Biochemist: The target is the MobA-like NTP transferase domain-containing protein from Archaea, and the binder is a nanobody. Both are numbered sequentially along the chains shown.
Target sequence: MYTALILAGGLSSRMGQDKAFMHGGVPRLAKELRQSGCTKIVVLCGSEERAELFDEECWPDPEDADCLAEVIRWAINKLEGVIQFVPCDAFLVSSKFFTEMSIGVPLDGEGRRQPLLARIEKKGDIIHSNRIETMFQNIPSVKLPQILHEIKNFNDLNDFNQL
Starting nanobody: QVQLVESGGGLVQAGGSLRLSCAASGFTFSTGWMHWYRQAPGKEREWVAAIHLKLGITHYADSVKGRFTISRDNAKNTVYLQMNSLKPEDTAVYYCNVFPKRSESSIGEYWGQGTQVTVSS

Here is the predicted structure of the unmutated complex.
């Protein structure tokens, strides 16, 4: 049982296309999450105007947030229990990933940590930093060797630094 | 009950065009997203295009961008996929898929039965 935070804020597209709605988009991710026992889904949608695009509970960014790290810390303080992060451009992630995932930061096929797919339980383990890698630095890595292909194809974390 | 019926598939030579239709019934066409997917023999189903039924916002897979156009006619409860400059690799069964607005009693996803598109070289 866990709450999912789908990261869909800011302009995540070039040439007028929005990654939150490509490859099935957030609707697909919401379906995969529900099939894996997710009990609550919240979309961090960026703006109030953007919330209209989603058929899930949406939280626009707080007015004073300057980066994704601030939005994440604000959102987790409003939640209790286990939290699963999901970037909206996780086009290959499925219910199998969410079922097999445990508390931690998953490793991709190149051994790199993917903090925007992390699952966390203790808010105090999050370091107060505006750098995503640093925020999750104290949370252990998780290896998922049977499903590494689902963890690939995420955008550079710096794309979300421009709220 | 929600029903989706695809039509307009067929055999066409490379470089040709086809227009697919997805006729919908059993839900309000005023909100939500409709998608086209395709599945070639022996391959995984792949996403092709999306349209927001209320706002008309569209998105495309890179492999079809510039060649395919998704559109809607809400008066006819129908979504279209105009496919131009067709290639043999576009050969697949094409499915429409809808996520109507969820309600306390509704389920979030429905699929059509598919329509075959065959592009000869």
């Amino acid at each position: 049982m866990y709450t999912a935070l789908i990261l869909a804020g800011g302009l995540s597209s070039r040439m007028g296309q929005d990654k939150a709605f490509m490859h099935g988009g957030v609707p697909r991710l919401a379906k995969e999450l529900r099939q894996s026992g997710c009990t609550k889904i919240v979309v961090l949608c960026g703006s109030e105007e953007r919330a209209e695009l989603f058929d899930e509970e949406c939280w626009p960014d707080p007015e004073d947030a300057d980066c994704l790290a601030e939005v994440i810390r604000w959102a987790i303080n409003k939640l209790e229990g286990v939290i699963q992060f999901v970037p909206c451009d996780a086009f290959l992630v499925s219910s199998k990933f969410f079922t097999e995932m445990s508390i931690g930061v998953p490793l991709d096929g190149e051994g790199r940590r993917q903090p925007l797919l992390a699952r966390i339980e203790k808010k105090g383990d999050i370091i107060h930093s505006n750098r995503i890698e640093t925020m999750f630095q104290n949370i252990p890595s998780v290896k998922l060797p049977q499903i590494l292909h689902e963890i690939k194809n995420f955008n550079d974390l710096n794309d979300f630094n421009q709220l | 009950q929600v029903q989706l019926v695809e039509s307009g598939g067929g055999l066409v030579q490379a470089g040709g065009s086809l227009r697919l239709s997805c006729a919908a019934s059993g839900f309000t066409f005023s909100t939500g997203w409709m998608h086209w997917y395709r599945q070639a023999p022996g391959k995984e189903r792949e996403w092709v295009a999306a349209i927001h039924l209320k706002l008309g916002i569209t998105h495309y897979a890179d492999s079809v961008k510039g060649r395919f156009t998704i559109s809607r006619d809400n008066a006819k409860n129908t979504v279209y996929l105009q496919m131009n400059s067709l290639k043999p690799e576009d050969t697949a069964v094409y499915y429409c898929n809808v996520f109507p607005k969820r309600s306390e009693s509704s389920i979030g996803e429905y699929w059509g039965q598919g329509t075959q598109v065959t592009v000869s070289s």
Structures and outcomes alike are computed here; no binding has been measured. First mutation: hypothetically, would His35 to Val, in CDR1, make this binder worse at binding the target or better?

Structural biologist: Worse, by prediction. The contacts can't say why, because neither the parent nor the variant settles into a docked arrangement the model trusts. All we can note is that a polar aromatic ring gives way to a small aliphatic side chain. The parent keeps His35.

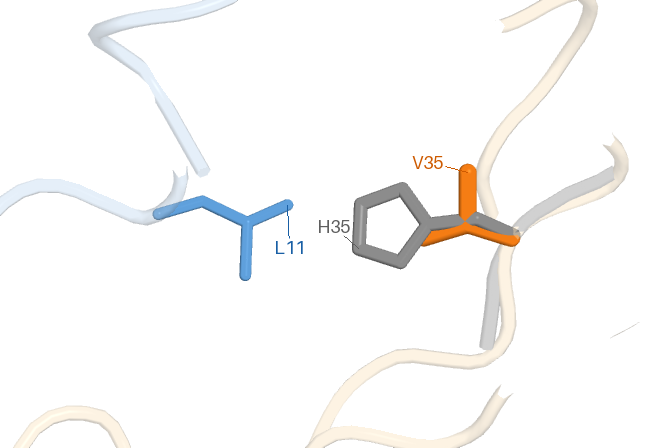
His35 to Val, with the old binder laid onto the new pose: old side chain gray, new one orange, target Leu11 blue. These views use one predicted model apiece and draw its polar contacts as dashes; the text follows the consensus of the predictions, so the two can differ.

Biochemist: Next is Ile107 to Asp, in CDR3. Is the predicted binding to the target lower or higher after it?

Structural biologist: Lower, according to the model. Again there is no reliable pose on either side of the change, so no contact can be blamed. The mutation swaps a greasy side chain for a negatively charged one, but what Ile107 does in this parent remains unknown. Ile107 stays.

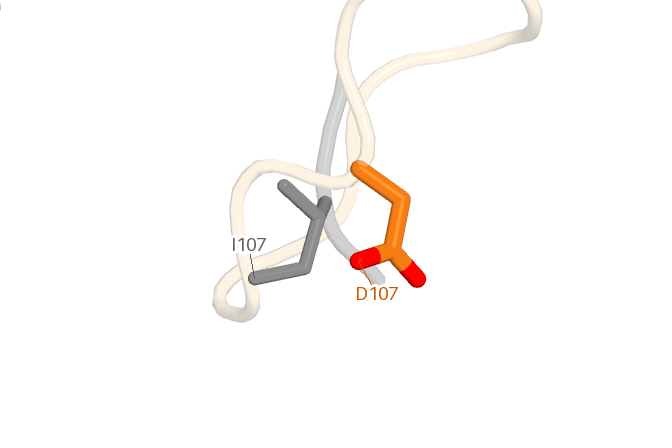
Ile107 to Asp in close-up; no target residue is close enough to be drawn.

Biochemist: Now CDR2. If the parent acquires Leu55 to Phe, which direction would binding move?

Structural biologist: Upward, most likely, and by a large predicted margin. The parent has no dependable pose, whereas the variant has one, with Phe55 resting against the target's Glu52 and Leu53. Phe is larger than Leu and aromatic, so it probably offers more surface to cover Leu53 and the carbon chain of Glu52. We can't compare contacts directly, since Leu55 was never placed with confidence. Phe55 is carried forward, and this variant becomes the parent.

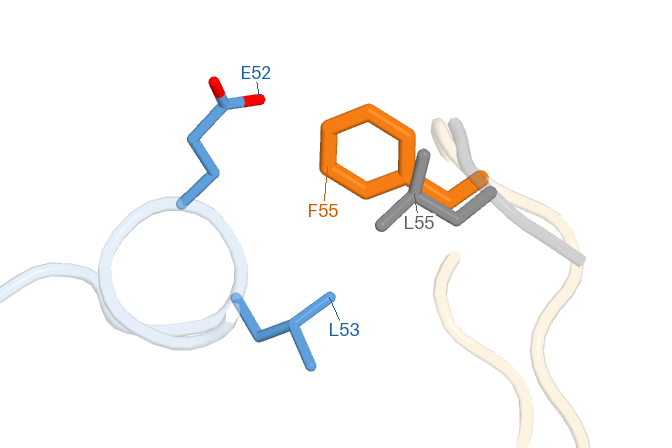
Leu55 to Phe in close-up, with target residues Glu52 and Leu53.

Biochemist: With a pose to look at, consider Phe99 in CDR3. It lies against the target's Pro27, Arg28 and Lys31. Hypothetically, would Phe99 to Gln make the binder worse or better?

Structural biologist: Much worse, the prediction says. The variant loses the trusted pose altogether, so we can't see where Gln99 would go. A likely reason is that Gln is polar and has no aromatic ring to lay against Pro27 and the carbon chains of Arg28 and Lys31. The parent keeps Phe99.

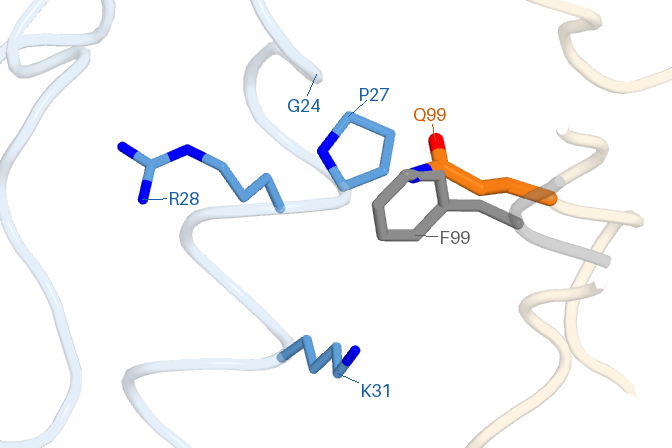
Phe99 to Gln in close-up, with target residues Gly24, Pro27, Arg28 and Lys31.

Biochemist: Back to CDR1, where His35 sits against the target's Gly24. Is predicted binding lower or higher after His35 to Leu?

Structural biologist: Far lower, and the pose is no longer reliable. Leu is not a small residue, so lost bulk is a poor explanation. What Leu lacks, like the Val tried earlier, is the polar, aromatic ring of His, and that may be what suits the spot beside Gly24. His35 remains in the parent.

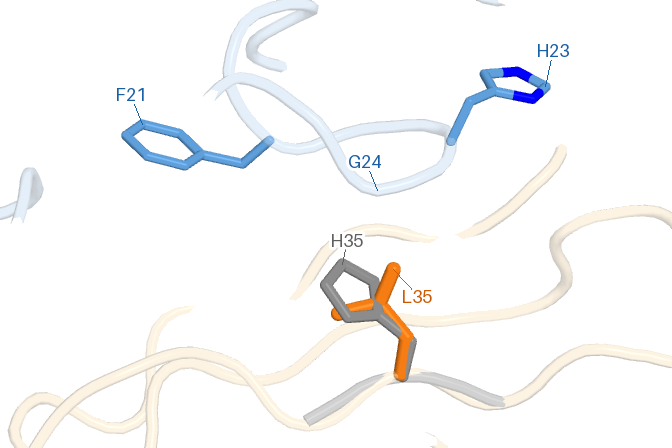
His35 to Leu, with the variant laid onto the earlier design's pose and target residues Phe21, His23 and Gly24.

Biochemist: Staying in CDR1, which direction would binding move if the parent acquires Thr31 to Ser?

Structural biologist: Probably nowhere; the prediction stays flat. Neither Thr31 nor Ser31 holds a lasting contact with the target. The mutation removes one methyl group and keeps the hydroxyl, a small change at a position that seems to do little at the interface. The parent goes on with Thr31.

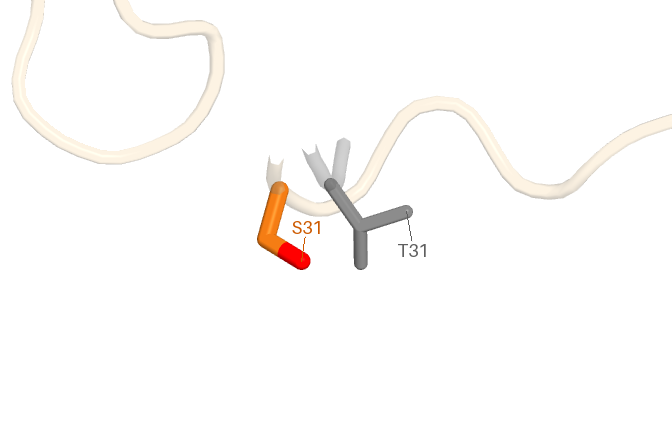
Thr31 to Ser in close-up; no target residue is close enough to be drawn.

Biochemist: Arg102, in CDR3, is busier. It forms salt bridges with the target's Asp55 and Glu56, and its side chain hydrogen-bonds to the backbone of Asp55. Its own backbone also bonds to Asp55. Yet it lies against Arg34, a like charge. Hypothetically, is Arg102 to Lys worse or better?

Structural biologist: Better, by a large predicted margin. Lys102 keeps the backbone hydrogen bond to Asp55 and lies against Asp55 and Glu56, though the salt bridges are no longer seen. The crowding with Arg34 goes too, and easing that repulsion may be what pays. Elsewhere, Phe99 gains contact with Gly24, while Tyr37 loses a hydrogen bond to that residue's backbone. Lys102 joins Phe55 in the new parent.

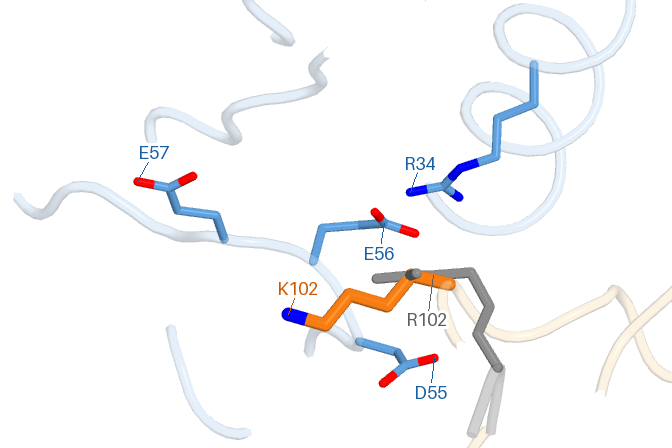
Arg102 to Lys in close-up, with target residues Arg34, Asp55, Glu56 and Glu57.

Biochemist: Let's repeat Ile107 to Asp, now that the parent has a pose. Is predicted binding lower or higher?

Structural biologist: Far lower. Residue 107 has no lasting target contact before or after, so the effect looks indirect. Phe99 loses its touch on Gly24, and Lys102 exchanges packing on Glu56 for a salt bridge with it, while ending up near the like-charged Arg34. Putting a negative charge where a greasy side chain was may disturb CDR3, but the contacts don't prove it. Ile107 stays.

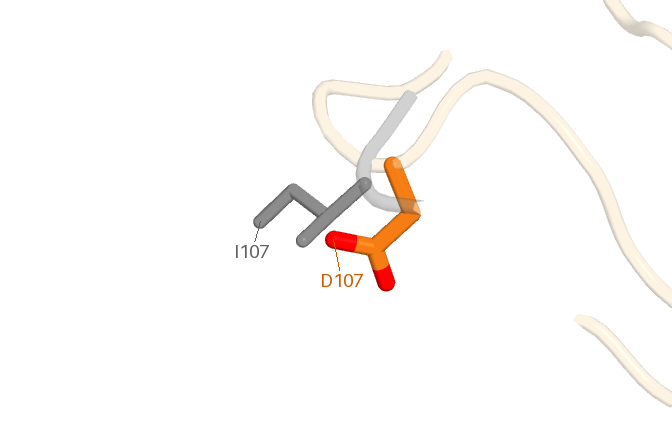
Ile107 to Asp in close-up, on the later parent; no target residue is close enough to be drawn.

Biochemist: Glu109, also in CDR3, forms a salt bridge with the target's Lys31. If the parent acquires Glu109 to Trp, which way does binding move?

Structural biologist: Downward, most likely, and steeply. The model no longer finds a pose it trusts. Trp carries no negative charge, so it can't replace the salt bridge to Lys31, which is the simplest explanation. It is also much bulkier, and this variant alone can't separate the two effects. The parent retains Glu109.

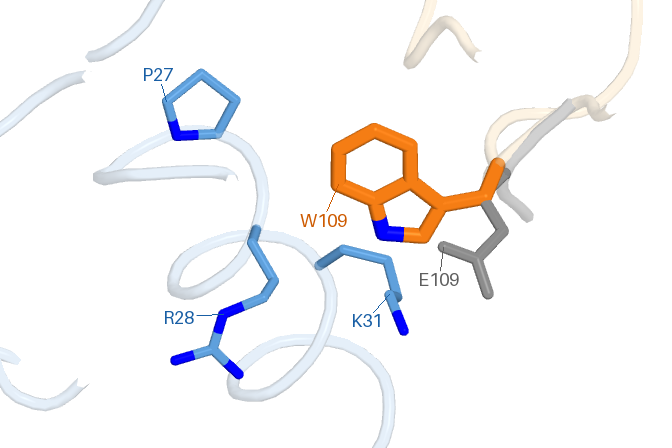
Glu109 to Trp, with the variant laid onto the earlier design's pose and target residues Pro27, Arg28 and Lys31.

Biochemist: Trp33 in CDR1 lies against the target's Phe21 and Pro27, and its side chain hydrogen-bonds to the backbone of Leu53. Hypothetically, would Trp33 to Ala be worse or better?

Structural biologist: Much worse, as predicted. Ala33 only grazes Phe21, and the binder shifts. Tyr37 picks up contacts with His23 and Gly24, but Ile57 comes away from Leu53, His59 from Met22 and Lys65 from Gln17. Ala is probably just too small to fill the space Trp occupied. Trp33 stays in the parent.

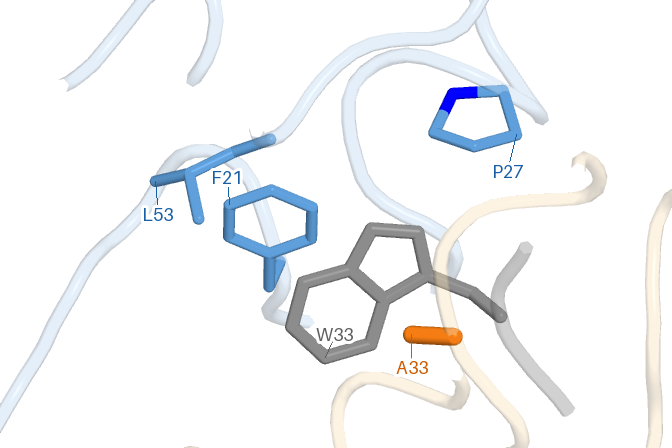
Trp33 to Ala in close-up, with target residues Phe21, Pro27 and Leu53.

Biochemist: Then a larger replacement. Is predicted binding lower or higher after Trp33 to Met?

Structural biologist: Far lower. Met33 still covers Phe21 and Pro27, but it can't make the hydrogen bond to Leu53's backbone. His52 takes over that bond and reaches Phe21, giving up its packing on Leu53. Ile57 also leaves Leu53, Lys65 leaves Gln17, and Lys102 moves close to Arg34. Greasy contact alone seems not to be enough here. The parent is unchanged.

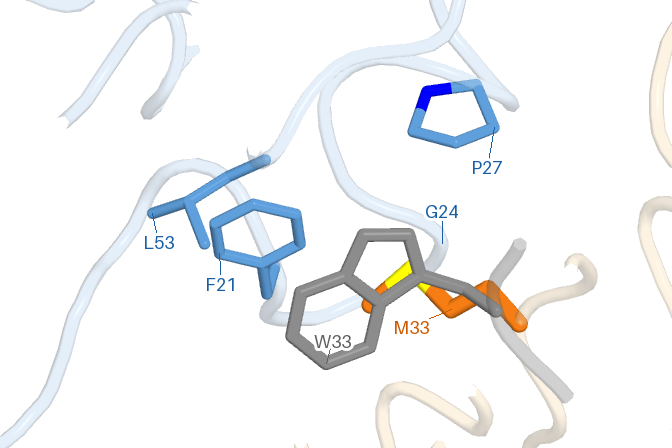
Trp33 to Met in close-up, with target residues Phe21, Gly24, Pro27 and Leu53.

Biochemist: Ile57, in CDR2, rests on the target's Leu53. If the parent acquires Ile57 to Arg, which direction would binding move?

Structural biologist: Downward, most likely, by a wide margin, with the reliable pose gone. Ile57 makes a greasy contact with a greasy partner. Arg brings a positive charge that Leu53 cannot pair with, which plausibly makes it a poor substitute. Ile57 is kept.

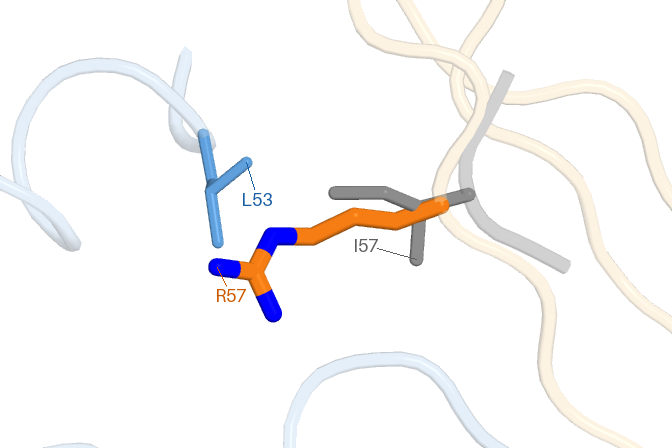
Ile57 to Arg in close-up, with target residue Leu53.

Biochemist: One more at position 33: hypothetically, is Trp33 to Ile worse or better?

Structural biologist: Much worse, the model expects. Like Met, Ile33 keeps hold of Phe21 and Pro27 but loses the side-chain hydrogen bond to Leu53's backbone, which His52 again picks up. Ile57 loses Leu53, Phe99 loses Gly24, and Lys102 again sits near Arg34. Ile, too, lacks Trp's broad aromatic surface and its hydrogen-bonding group. Trp33 remains.

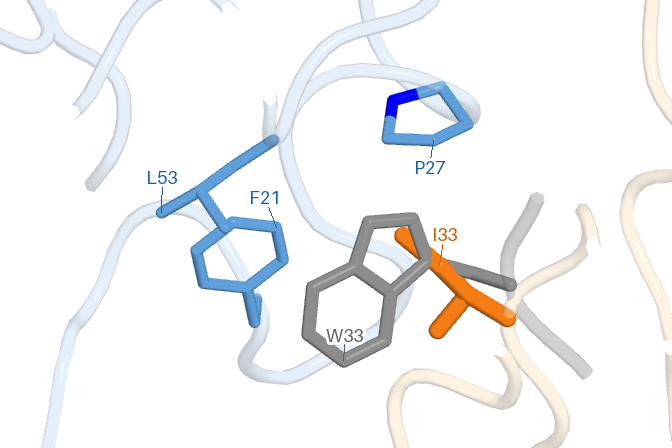
Trp33 to Ile in close-up, with target residues Phe21, Pro27 and Leu53.

Biochemist: In CDR3, Lys101 lies against the target's Asp55. Is predicted binding lower or higher after Lys101 to Tyr?

Structural biologist: Far lower, and no trusted pose survives. Lys carries a positive charge that suits a neighbor like Asp55; Tyr is neutral and gives that up. That is a reasonable inference, though Tyr also changes the shape. The parent keeps Lys101.

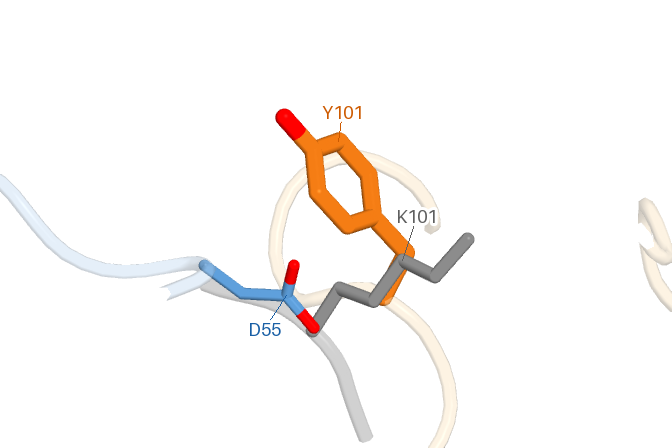
Lys101 to Tyr in close-up, with target residue Asp55.

Biochemist: Glu109 again, with its salt bridge to Lys31. If the parent acquires Glu109 to Phe, where does binding go?

Structural biologist: Downward, most likely, and a long way, with the pose lost as it was for Trp. Both replacements remove the negative charge facing Lys31, which fits both results. Both are also bulky aromatics, so size may contribute. Glu109 stays.

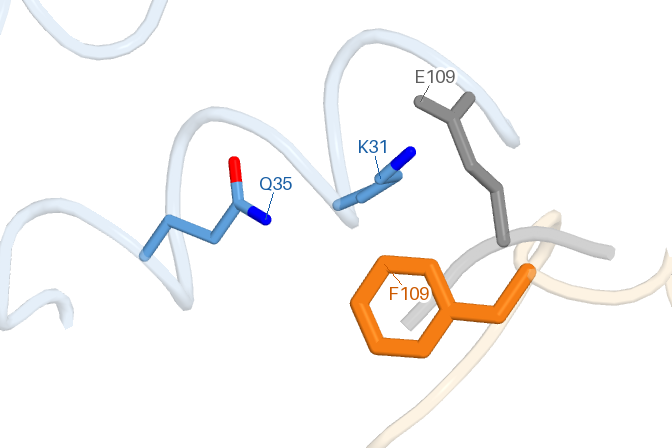
Glu109 to Phe in close-up, with target residues Lys31 and Gln35.

Biochemist: And Ile57 to Thr, a smaller change than Arg? Hypothetically, worse or better?

Structural biologist: Much worse in the prediction, again without a dependable pose. Thr has no charge, so charge can't be the whole story at this position. Thr and Arg are both more polar than Ile, and either probably makes a weaker partner for Leu53. The parent still carries Ile57.

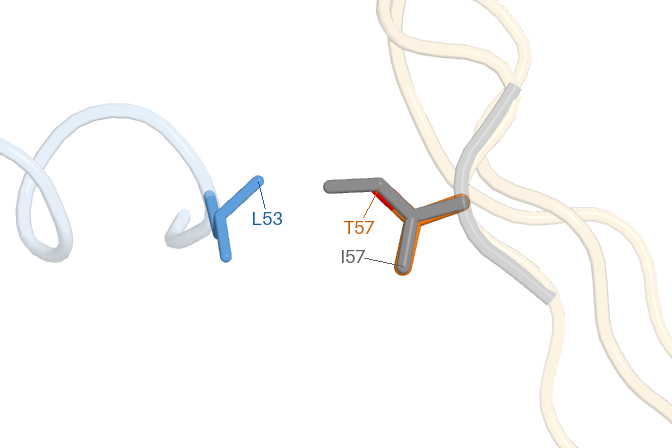
Ile57 to Thr, with the variant laid onto the earlier design's pose and target residue Leu53.

Biochemist: Ser103, next to Lys102 in CDR3, has no lasting contact with the target. Is predicted binding lower or higher after Ser103 to Gly?

Structural biologist: Higher, a plain gain though not a huge one. The contacts don't explain it. Gly103 touches nothing steadily either, and Lys102 actually loses both its backbone hydrogen bond to Asp55 and its packing there. Gly103 is carried forward with Phe55 and Lys102.

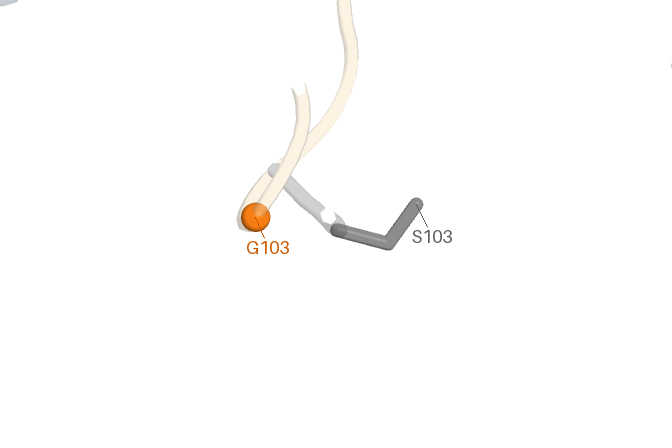
Ser103 to Gly in close-up; no target residue is close enough to be drawn.

Biochemist: Which design finishes as the overall best?

Structural biologist: That last variant, predicted to be far better than the starting nanobody. It carries Leu55 to Phe, Arg102 to Lys and Ser103 to Gly.
Final nanobody: QVQLVESGGGLVQAGGSLRLSCAASGFTFSTGWMHWYRQAPGKEREWVAAIHLKFGITHYADSVKGRFTISRDNAKNTVYLQMNSLKPEDTAVYYCNVFPKKGESSIGEYWGQGTQVTVSS

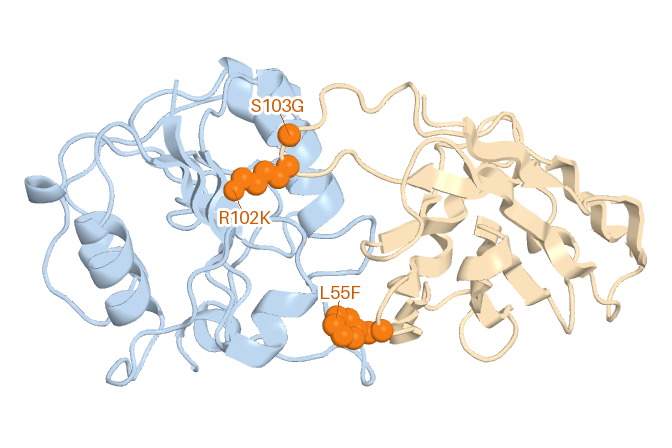
The whole final complex, target pale blue and binder pale orange, with the side chains that differ from the start as orange spheres.

Biochemist: So what does this target want from a binder?

Structural biologist: The predictions favor greasy and aromatic side chains over its Leu53 and the Phe21 to Pro27 stretch. Position 33 wants Trp, which combines broad contact with a hydrogen bond; Ala, Met and Ile all fall short. Position 55 favors Phe over Leu, position 57 wants Ile rather than Arg or Thr, and position 99 wants Phe rather than Gln. His suits position 35 better than Leu, and probably better than Val, though Val was tried without a reliable pose.

Charge should match the target's surface. Lys101 suits Asp55, and Glu109 suits Lys31 in the parent where it was tested, though that salt bridge is not among the final design's main contacts. At position 102, Lys is favored over Arg, perhaps because it avoids Arg34.

Avoid Asp at position 107, where Ile touches Gln35 in the final model. Thr31 tolerates Ser. Gly103 helps for reasons the contacts leave open.